User: An isoleucine in a loop marks the site where a nanobody meets its target, ADP-ribosyl-(dinitrogen reductase) hydrolase from Pseudomonadota.

Target: MKNLEISGGVLDKLANKHQVERKEVEQCFRNINGPLLIDNREDHRTNPPTLWFLSYTNKGRLLKIAYIQRGSTIHLRTCYEPNQNEISIYTSHTKRRVK

Starting nanobody: EVQLVESGGRLVRTGGSLRLSCAASGRISDILLVGWFRQAPGKEREVVAAIGWYGSQTWHADFVKGRFTISRDNAKNTVYLQMNSLKPEDTAVYYCAAEELLVLGDFETYWGQGTQVTVSS

Co-folded model of the target and the binder:
Amino acid sequence: MKNLEISGGVLDKLANKHQVERKEVEQCFRNINGPLLIDNREDHRTNPPTLWFLSYTNKGRLLKIAYIQRGSTIHLRTCYEPNQNEISIYTSHTKRRVK
Amino acid sequence: EVQLVESGGRLVRTGGSLRLSCAASGRISDILLVGWFRQAPGKEREVVAAIGWYGSQTWHADFVKGRFTISRDNAKNTVYLQMNSLKPEDTAVYYCAAEELLVLGDFETYWGQGTQVTVSS
Repeated sequence: MKNLEISGGVLDKLANKHQVERKEVEQCFRNINGPLLIDNREDHRTNPPTLWFLSYTNKGRLLKIAYIQRGSTIHLRTCYEPNQNEISIYTSHTKRRVK
Repeated sequence: EVQLVESGGRLVRTGGSLRLSCAASGRISDILLVGWFRQAPGKEREVVAAIGWYGSQTWHADFVKGRFTISRDNAKNTVYLQMNSLKPEDTAVYYCAAEELLVLGDFETYWGQGTQVTVSS
């Protein structure tokens, strides 16, 4: 995935706190099969907006990906195993998908 | 593969209202997100509002808070920007853009040609 930027600070957090590798993030982007959701929480607002989704790695690990897009570059904000509330939120939006 | 066509831009007076439309066609099933952007002469393009293609989630920049509303009509594959209480500083070319997931897992951004909004004093 050629336009994915992960800062050193974010890489450290992924490895040490969440045990997530860059390749798992890339797999989640390739395997996306659902909506992109907007993080519109007032205390987490960004410009451009932070987007997030849930996806599986190739080995079936479920991860939440949060990122900002600036032009053609995707800046990863975080990636970790979602809690049940986040899964419920994401699932509620998949039933409205138009295909 | 995705085509976006903006319409509705015109000259309006300060305090007026205007509705922009962004009609999507082509392989629209792979669109994930649509945004409205604007660019005034000599300025960088800036995001105004965004909406999820599949959901009802919306985002609006603080500088348009309470004045602009993004919406979507799924039956028409069209995204709208309702612009109220217009000010001269809203004068810009307005663009819609769509994020599409490519086969290799890369995102692609498709842009419309833009529609001019001019707000006179």

How are mutants judged?

Reply: Each is compared with the baseline, the best design so far. Every structure and binding outcome here is computed, not measured. Substitutions are always in the binder, and numbering is sequential along each chain.

User: Glu99 in CDR3 grazes target Gln69. Is Glu99Asn worse at binding than the baseline?

Reply: Yes, it is predicted to be worse. No reliable pose emerges, so contacts cannot explain why.

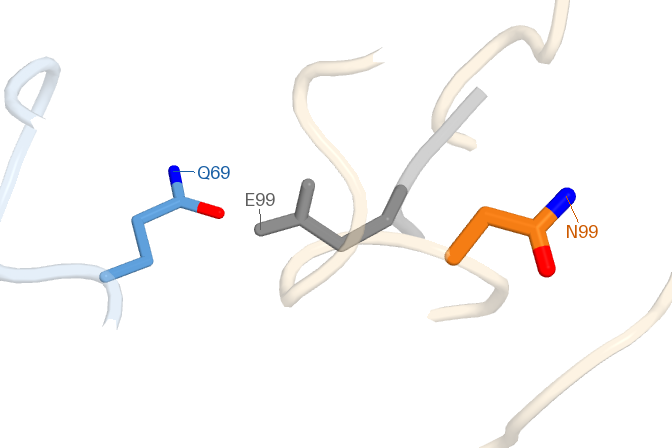
Glu99Asn near target Gln69, with the old side chain gray, the new one orange and target residues blue. In every panel, a dashed line is a polar contact in that particular model; the discussion ignores those that don't recur across predictions.

User: Ser29 in CDR1 has no lasting contact. Could Ser29Tyr tighten the hold?

Reply: No, the predicted hold stays similar. The tyrosine reaches target Lys99, but that chain end may be too mobile to help.

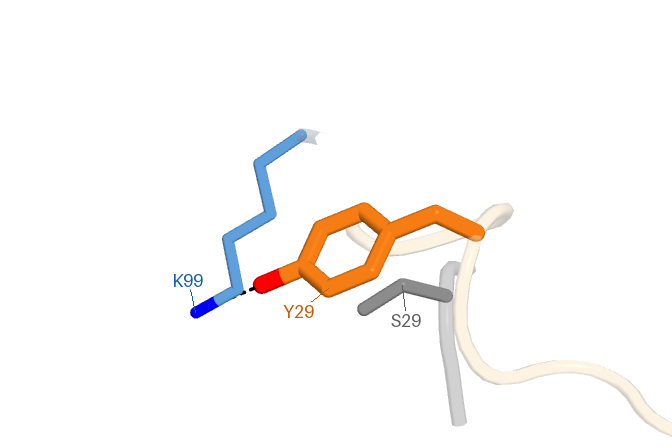
Ser29Tyr with target Lys99.

User: Ser56 in CDR2 hydrogen-bonds to target Arg96, and Gly105 in CDR3 brushes target Met1, Phe29 and Arg30. True or false: Ser56Lys with Gly105Phe binds less tightly.

Reply: False; modelled binding is roughly equal. Phe105 rests on target Arg30, while Lys56 lies against target Arg97. Repulsion between like charges may offset the added packing.

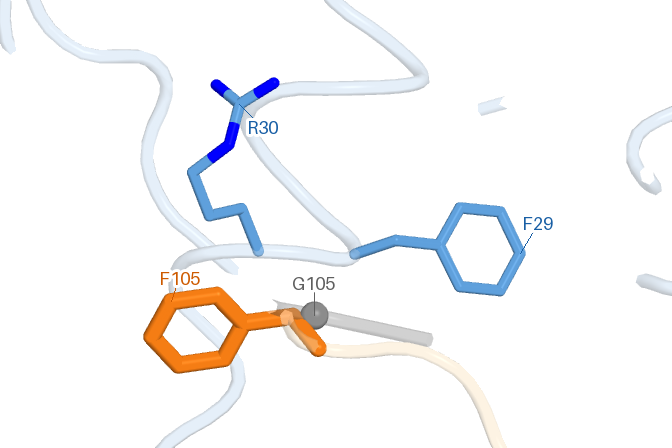
Gly105Phe with target Phe29 and Arg30.

User: In CDR2, Tyr54 leans on target Arg97, while Gln57 contacts target Leu37 and Ile38, hydrogen-bonding to the latter's backbone. Does Tyr54Lys with Gln57Phe bind about as well as the baseline?

Reply: No, predicted binding is far worse, with no dependable pose. Phenylalanine cannot make that hydrogen bond, and lysine brings positive charge toward an arginine; either could be responsible.

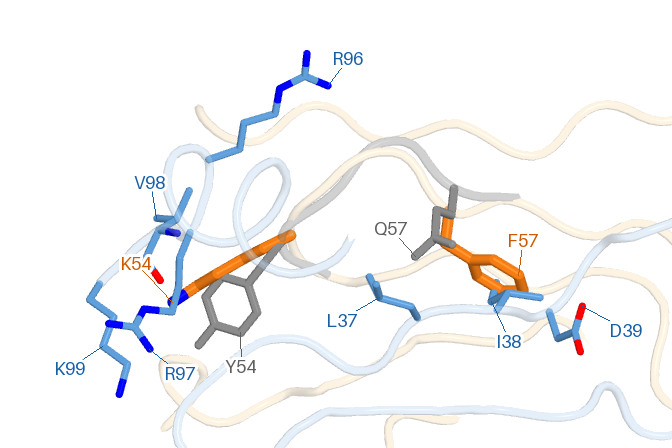
Tyr54Lys and Gln57Phe laid onto the earlier pose, near target Leu37, Ile38 and Arg97.

User: Ser56Asp replaces the serine bonded to target Arg96. Is it affinity-enhancing, affinity-reducing or neutral?

Reply: Affinity-enhancing in the prediction, so it becomes the baseline. Asp56 only skims target His93, which explains little, though negative charge may suit the basic stretch nearby.

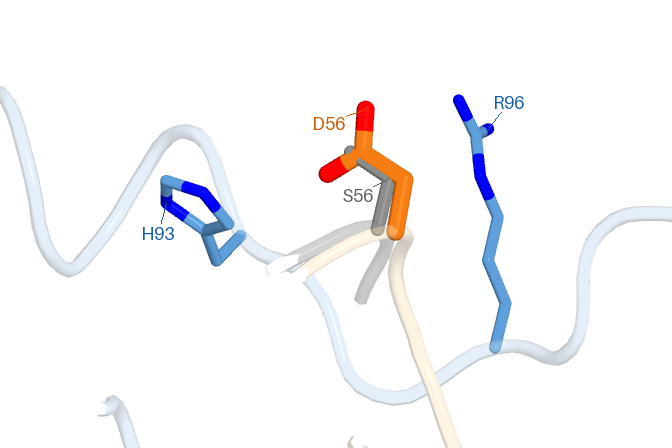
Ser56Asp with target His93 and Arg96.

User: Tyr54 now lies against target Lys95, Arg96 and Arg97, and Phe107 in CDR3 against target Phe29, Leu36 and Ile74. What does Tyr54Gly with Phe107Leu do to affinity?

Reply: Nothing meaningful; computed affinity holds steady, and the baseline stays. Gly54 loses contact, Leu107 meets target Phe29 and Tyr67, and Asp56 gains a hydrogen bond to target His93. Gains and losses may balance.

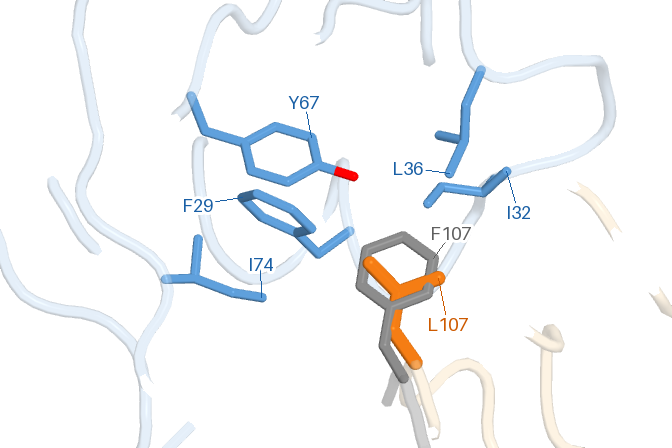
Phe107Leu among target Phe29, Leu36, Tyr67 and Ile74.

User: Gly52 in CDR2 has no stable contact, and Leu101 in CDR3 sits on target Ile32. Is Gly52Val with Leu101Arg worse at binding?

Reply: No, it is predicted to be better, and both carry forward. Val52 reaches target Leu37 and Ile38, perhaps filling a gap, while Arg101 stays on target Ile32. Binder Asp56 gains a salt bridge to target Arg96, which binder Tyr54 leaves, and binder Asn74 meets target Lys99. Neither substitution can be credited alone.

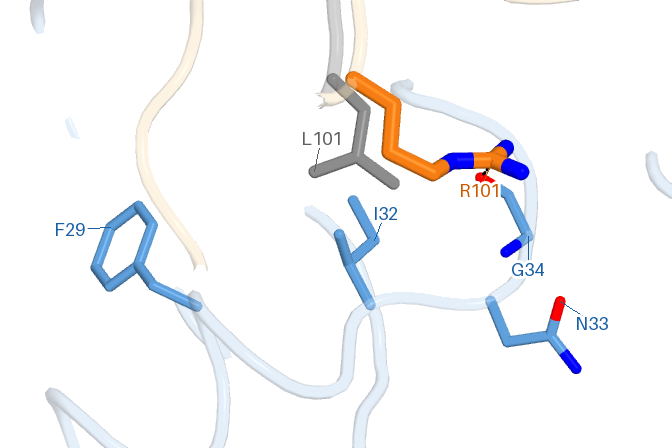
Leu101Arg with target Phe29, Ile32 and Asn33.

User: In CDR2, Ala50 grazes target Ile38, and the backbone of Thr58 hydrogen-bonds to target Asn40. Could Ala50Ile with Thr58Ser tighten the hold?

Reply: No, the modelled hold is looser. Ser58 keeps the bond and Ile50 reaches target Pro49. However, binder Leu33 loses target Ile38, Val52 loses target Leu37, and Trp59 loses a hydrogen bond to the backbone of target Thr46. Added bulk may displace these neighbours.

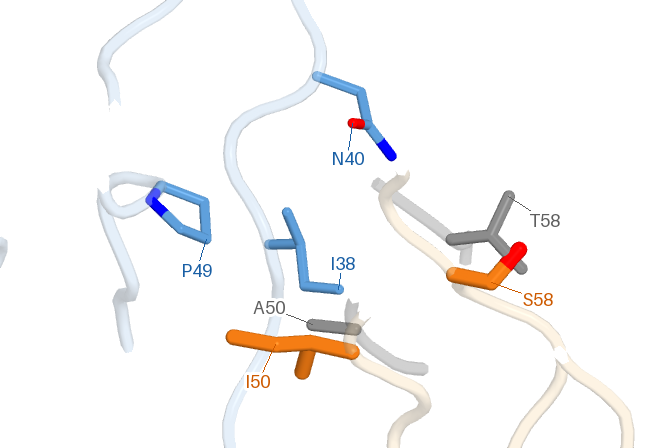
Ala50Ile and Thr58Ser with target Ile38, Asn40 and Pro49.

User: Tyr54 rests on target Arg97, and Arg101 on target Ile32. True or false: Tyr54Gly with Arg101Phe binds less tightly.

Reply: True, as predicted here. Gly54 hardly reaches target Arg97, while Phe101 spreads over target Phe29, Arg30 and Ile32. Binder Val52 trades target Leu37 for Leu36, and binder Leu33 and Asn74 lose contacts, suggesting a less favorable fit overall.

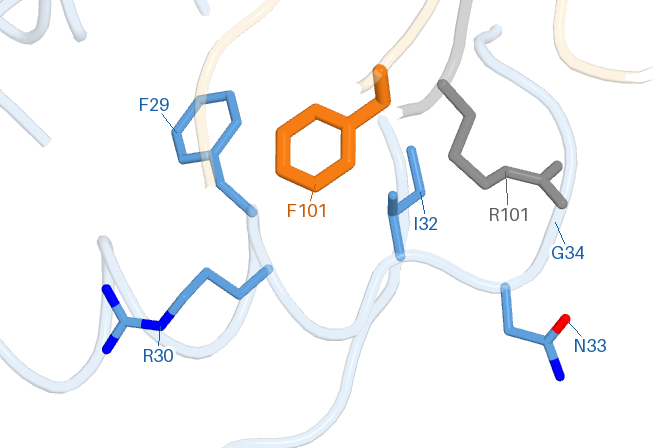
Arg101Phe with target Phe29, Arg30 and Ile32.

User: Ala50 still brushes target Ile38, and Thr58 bonds to target Asn40. Claim: Ala50Leu with Thr58Val binds about as well as the baseline. True or false?

Reply: False; it is expected to bind worse. Val58 keeps the backbone bond and Leu50 meets target Pro49, but binder Val52, Trp59 and Asn74 each lose a contact. Crowding at position 50 is again plausible, though position 58 changes in both mutants.

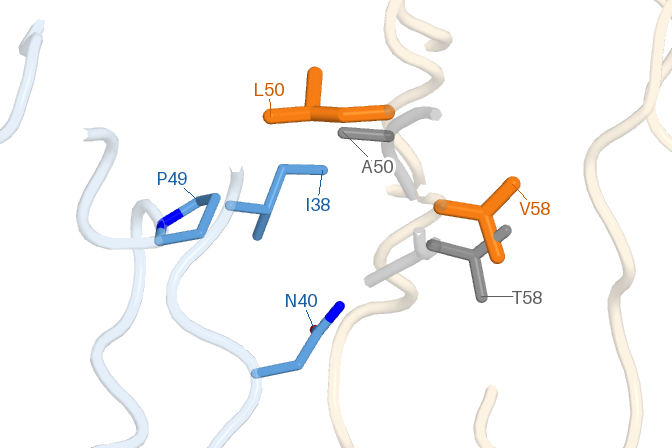
Ala50Leu and Thr58Val with target Ile38, Asn40 and Pro49.

User: Glu99 now hydrogen-bonds to target Gln69, and Phe107 contacts target Phe29, Ile32, Tyr67 and Ile74. How would you classify Glu99His with Phe107Leu?

Reply: As affinity-enhancing in the model, making this the baseline. His99 hydrogen-bonds to target Tyr67, and Leu107 fits against target Phe29, Tyr67 and Ile74. The pair may suit this patch well enough to outweigh losing binder Asp56's salt bridge and binder Asn74's contact.

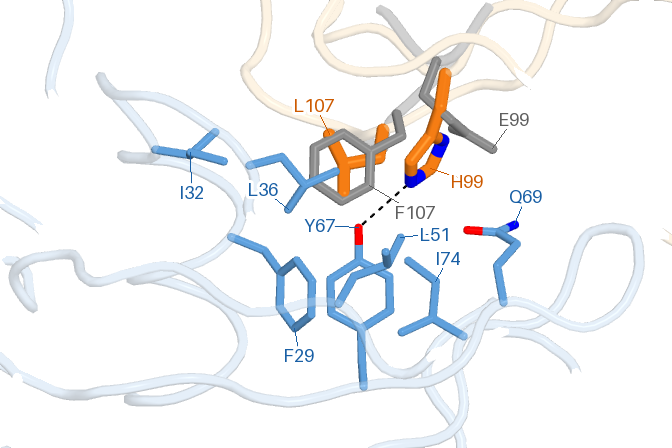
Glu99His and Phe107Leu with target Phe29, Tyr67, Gln69 and Ile74.

User: Trp59 in CDR2 lies against target Ile38, Asn47 and Pro49, and Gly105 skims target Phe29 and Arg30. What does Trp59Met with Gly105Asp do to affinity?

Reply: It lowers predicted affinity sharply, leaving no trustworthy pose. Methionine may be too narrow to replace the broad ring, or aspartate may disturb CDR3.

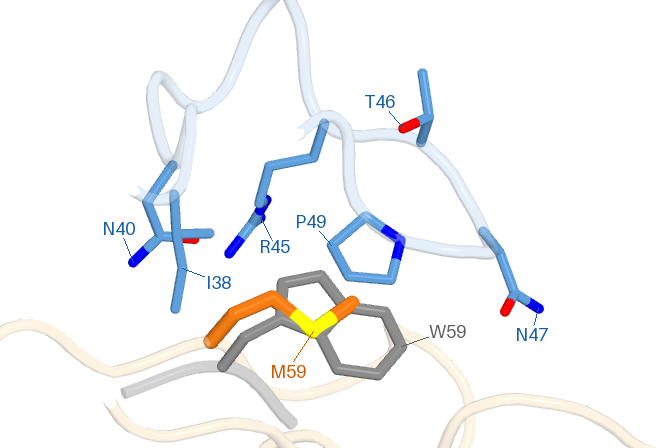
Trp59Met with target Ile38, Asn47 and Pro49.

User: Tyr54 now lacks a steady partner, while Gln57 still contacts target Leu37 and bonds to target Ile38. Is Tyr54Gly with Gln57Ser worse at binding?

Reply: Yes, far worse in the prediction. Gly54 makes no lasting contact, and Ser57 only brushes target Ile38 and Asn40. Serine seems too short for the backbone bond, although its effect is not isolated.

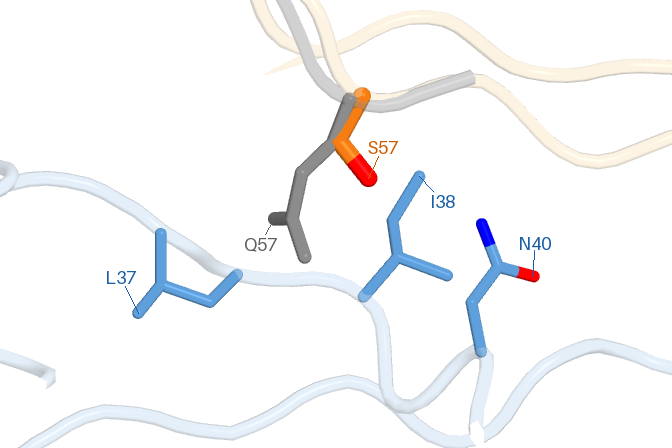
Gln57Ser with target Leu37, Ile38 and Asn40.

User: Leu32 in CDR1 sits on target Leu36, and His99 bonds to target Tyr67. Could Leu32Asn with His99Glu tighten the hold?

Reply: No, the computed hold is far looser. Asn32 still meets target Leu36, but Glu99 makes only glancing contacts. Binder Arg101 leaves target Ile32, and binder Leu107 trades target Phe29 for Gln69. The lost hydrogen bond and a polar group against leucine may both cost.

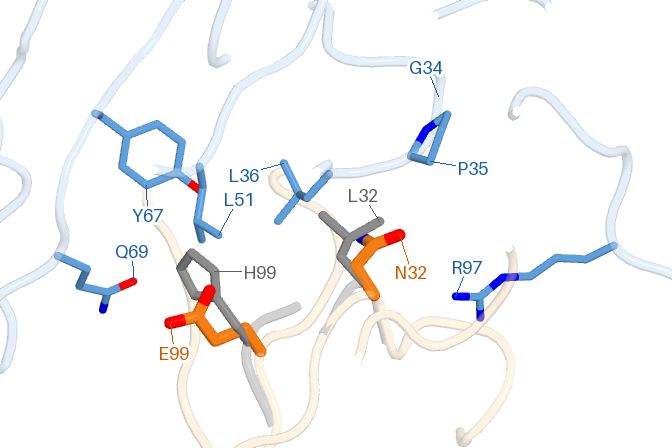
Leu32Asn and His99Glu with target Leu36, Leu51, Tyr67 and Gln69.

User: Starting from those same contacts with target Leu36 and Tyr67, true or false: Leu32Tyr with His99Phe binds less tightly.

Reply: True; predicted binding is much weaker. Tyr32 stays on target Leu36, and Phe99 meets target Gln69 but cannot hydrogen-bond. That loss, or the bulk of either ring, could explain it.

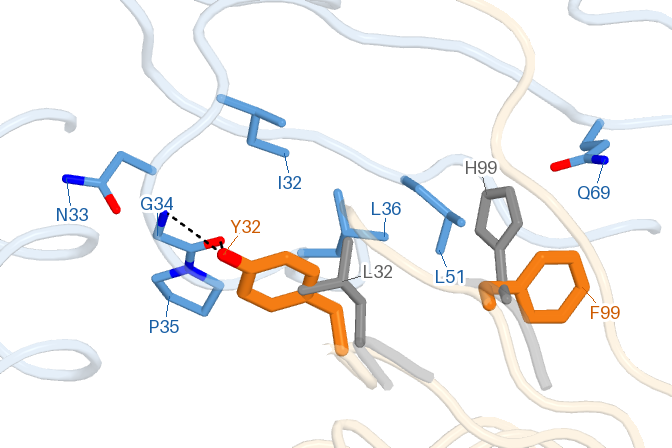
Leu32Tyr and His99Phe with target Leu36, Leu51 and Gln69.

User: Val52 touches target Ile38, and Arg101 now both rests on target Ile32 and bonds to its backbone. Do the baseline and Val52Met with Arg101Thr bind about equally?

Reply: No, the mutant is modelled as far worse. Met52 shifts to target Leu37 and His93, and Thr101 scarcely reaches target Ile32. Despite new packing by binder Val47 and His99, the bond to target Tyr67 disappears, and binder Leu107 leaves target Ile74. One longer and one shorter side chain may tilt the binder.

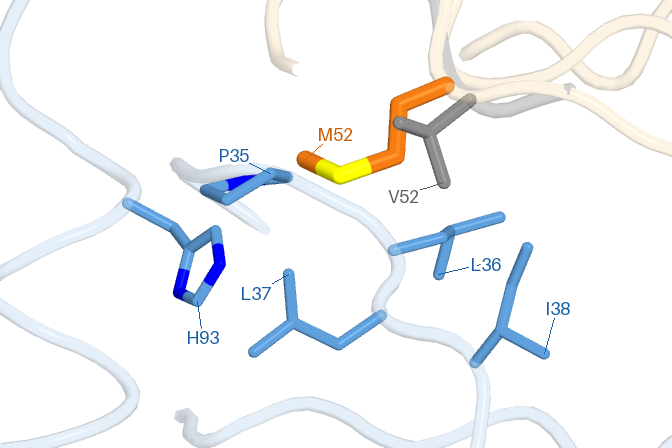
Val52Met with target Leu37, Ile38 and His93.

User: Which design is best overall?

Reply: The one carrying Gly52Val, Ser56Asp, Glu99His, Leu101Arg and Phe107Leu. It has a confident modelled interface and is predicted to bind far better than the start.

Final nanobody: EVQLVESGGRLVRTGGSLRLSCAASGRISDILLVGWFRQAPGKEREVVAAIVWYGDQTWHADFVKGRFTISRDNAKNTVYLQMNSLKPEDTAVYYCAAHERLVLGDLETYWGQGTQVTVSS

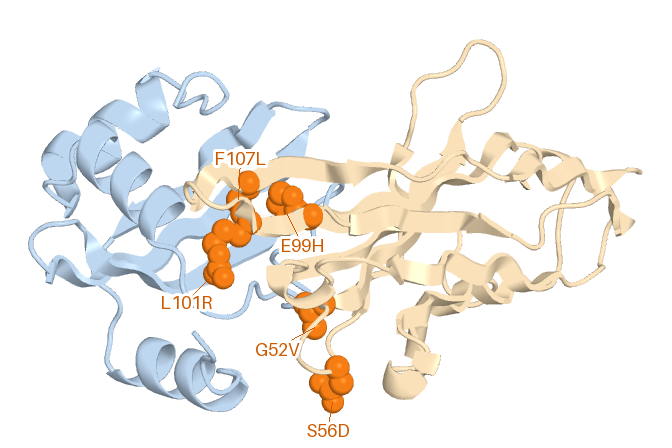
The final complex, with the target pale blue, the binder pale orange and side chains that differ from the start as orange spheres.

User: What does this target want from a binder?

Reply: The predictions favor surrounding target Ile38 with the binder's nonpolar Leu33 and Val52, broad Trp59, and Gln57, which is long enough to hydrogen-bond to the target backbone. Nearby, binder Thr58 and His60 bond through their backbones to target Asn40 and Arg45 respectively, and acidic binder Asp62 pairs with that arginine. Aspartate is also favored at binder position 56.

At the second patch, they favor binder Leu32 on target Leu36, a hydrogen-bonding His99 facing target Tyr67, a long Arg101 along target Ile32, and a hydrophobic residue at 107 against target Phe29, Tyr67 and Ile74.

They disfavor mutants that enlarge binder Ala50, replace binder Leu32, Gln57 or Trp59, or give up the hydrogen bonds at 99 and 101. Most of this rests on paired substitutions, so individual preferences remain inferences.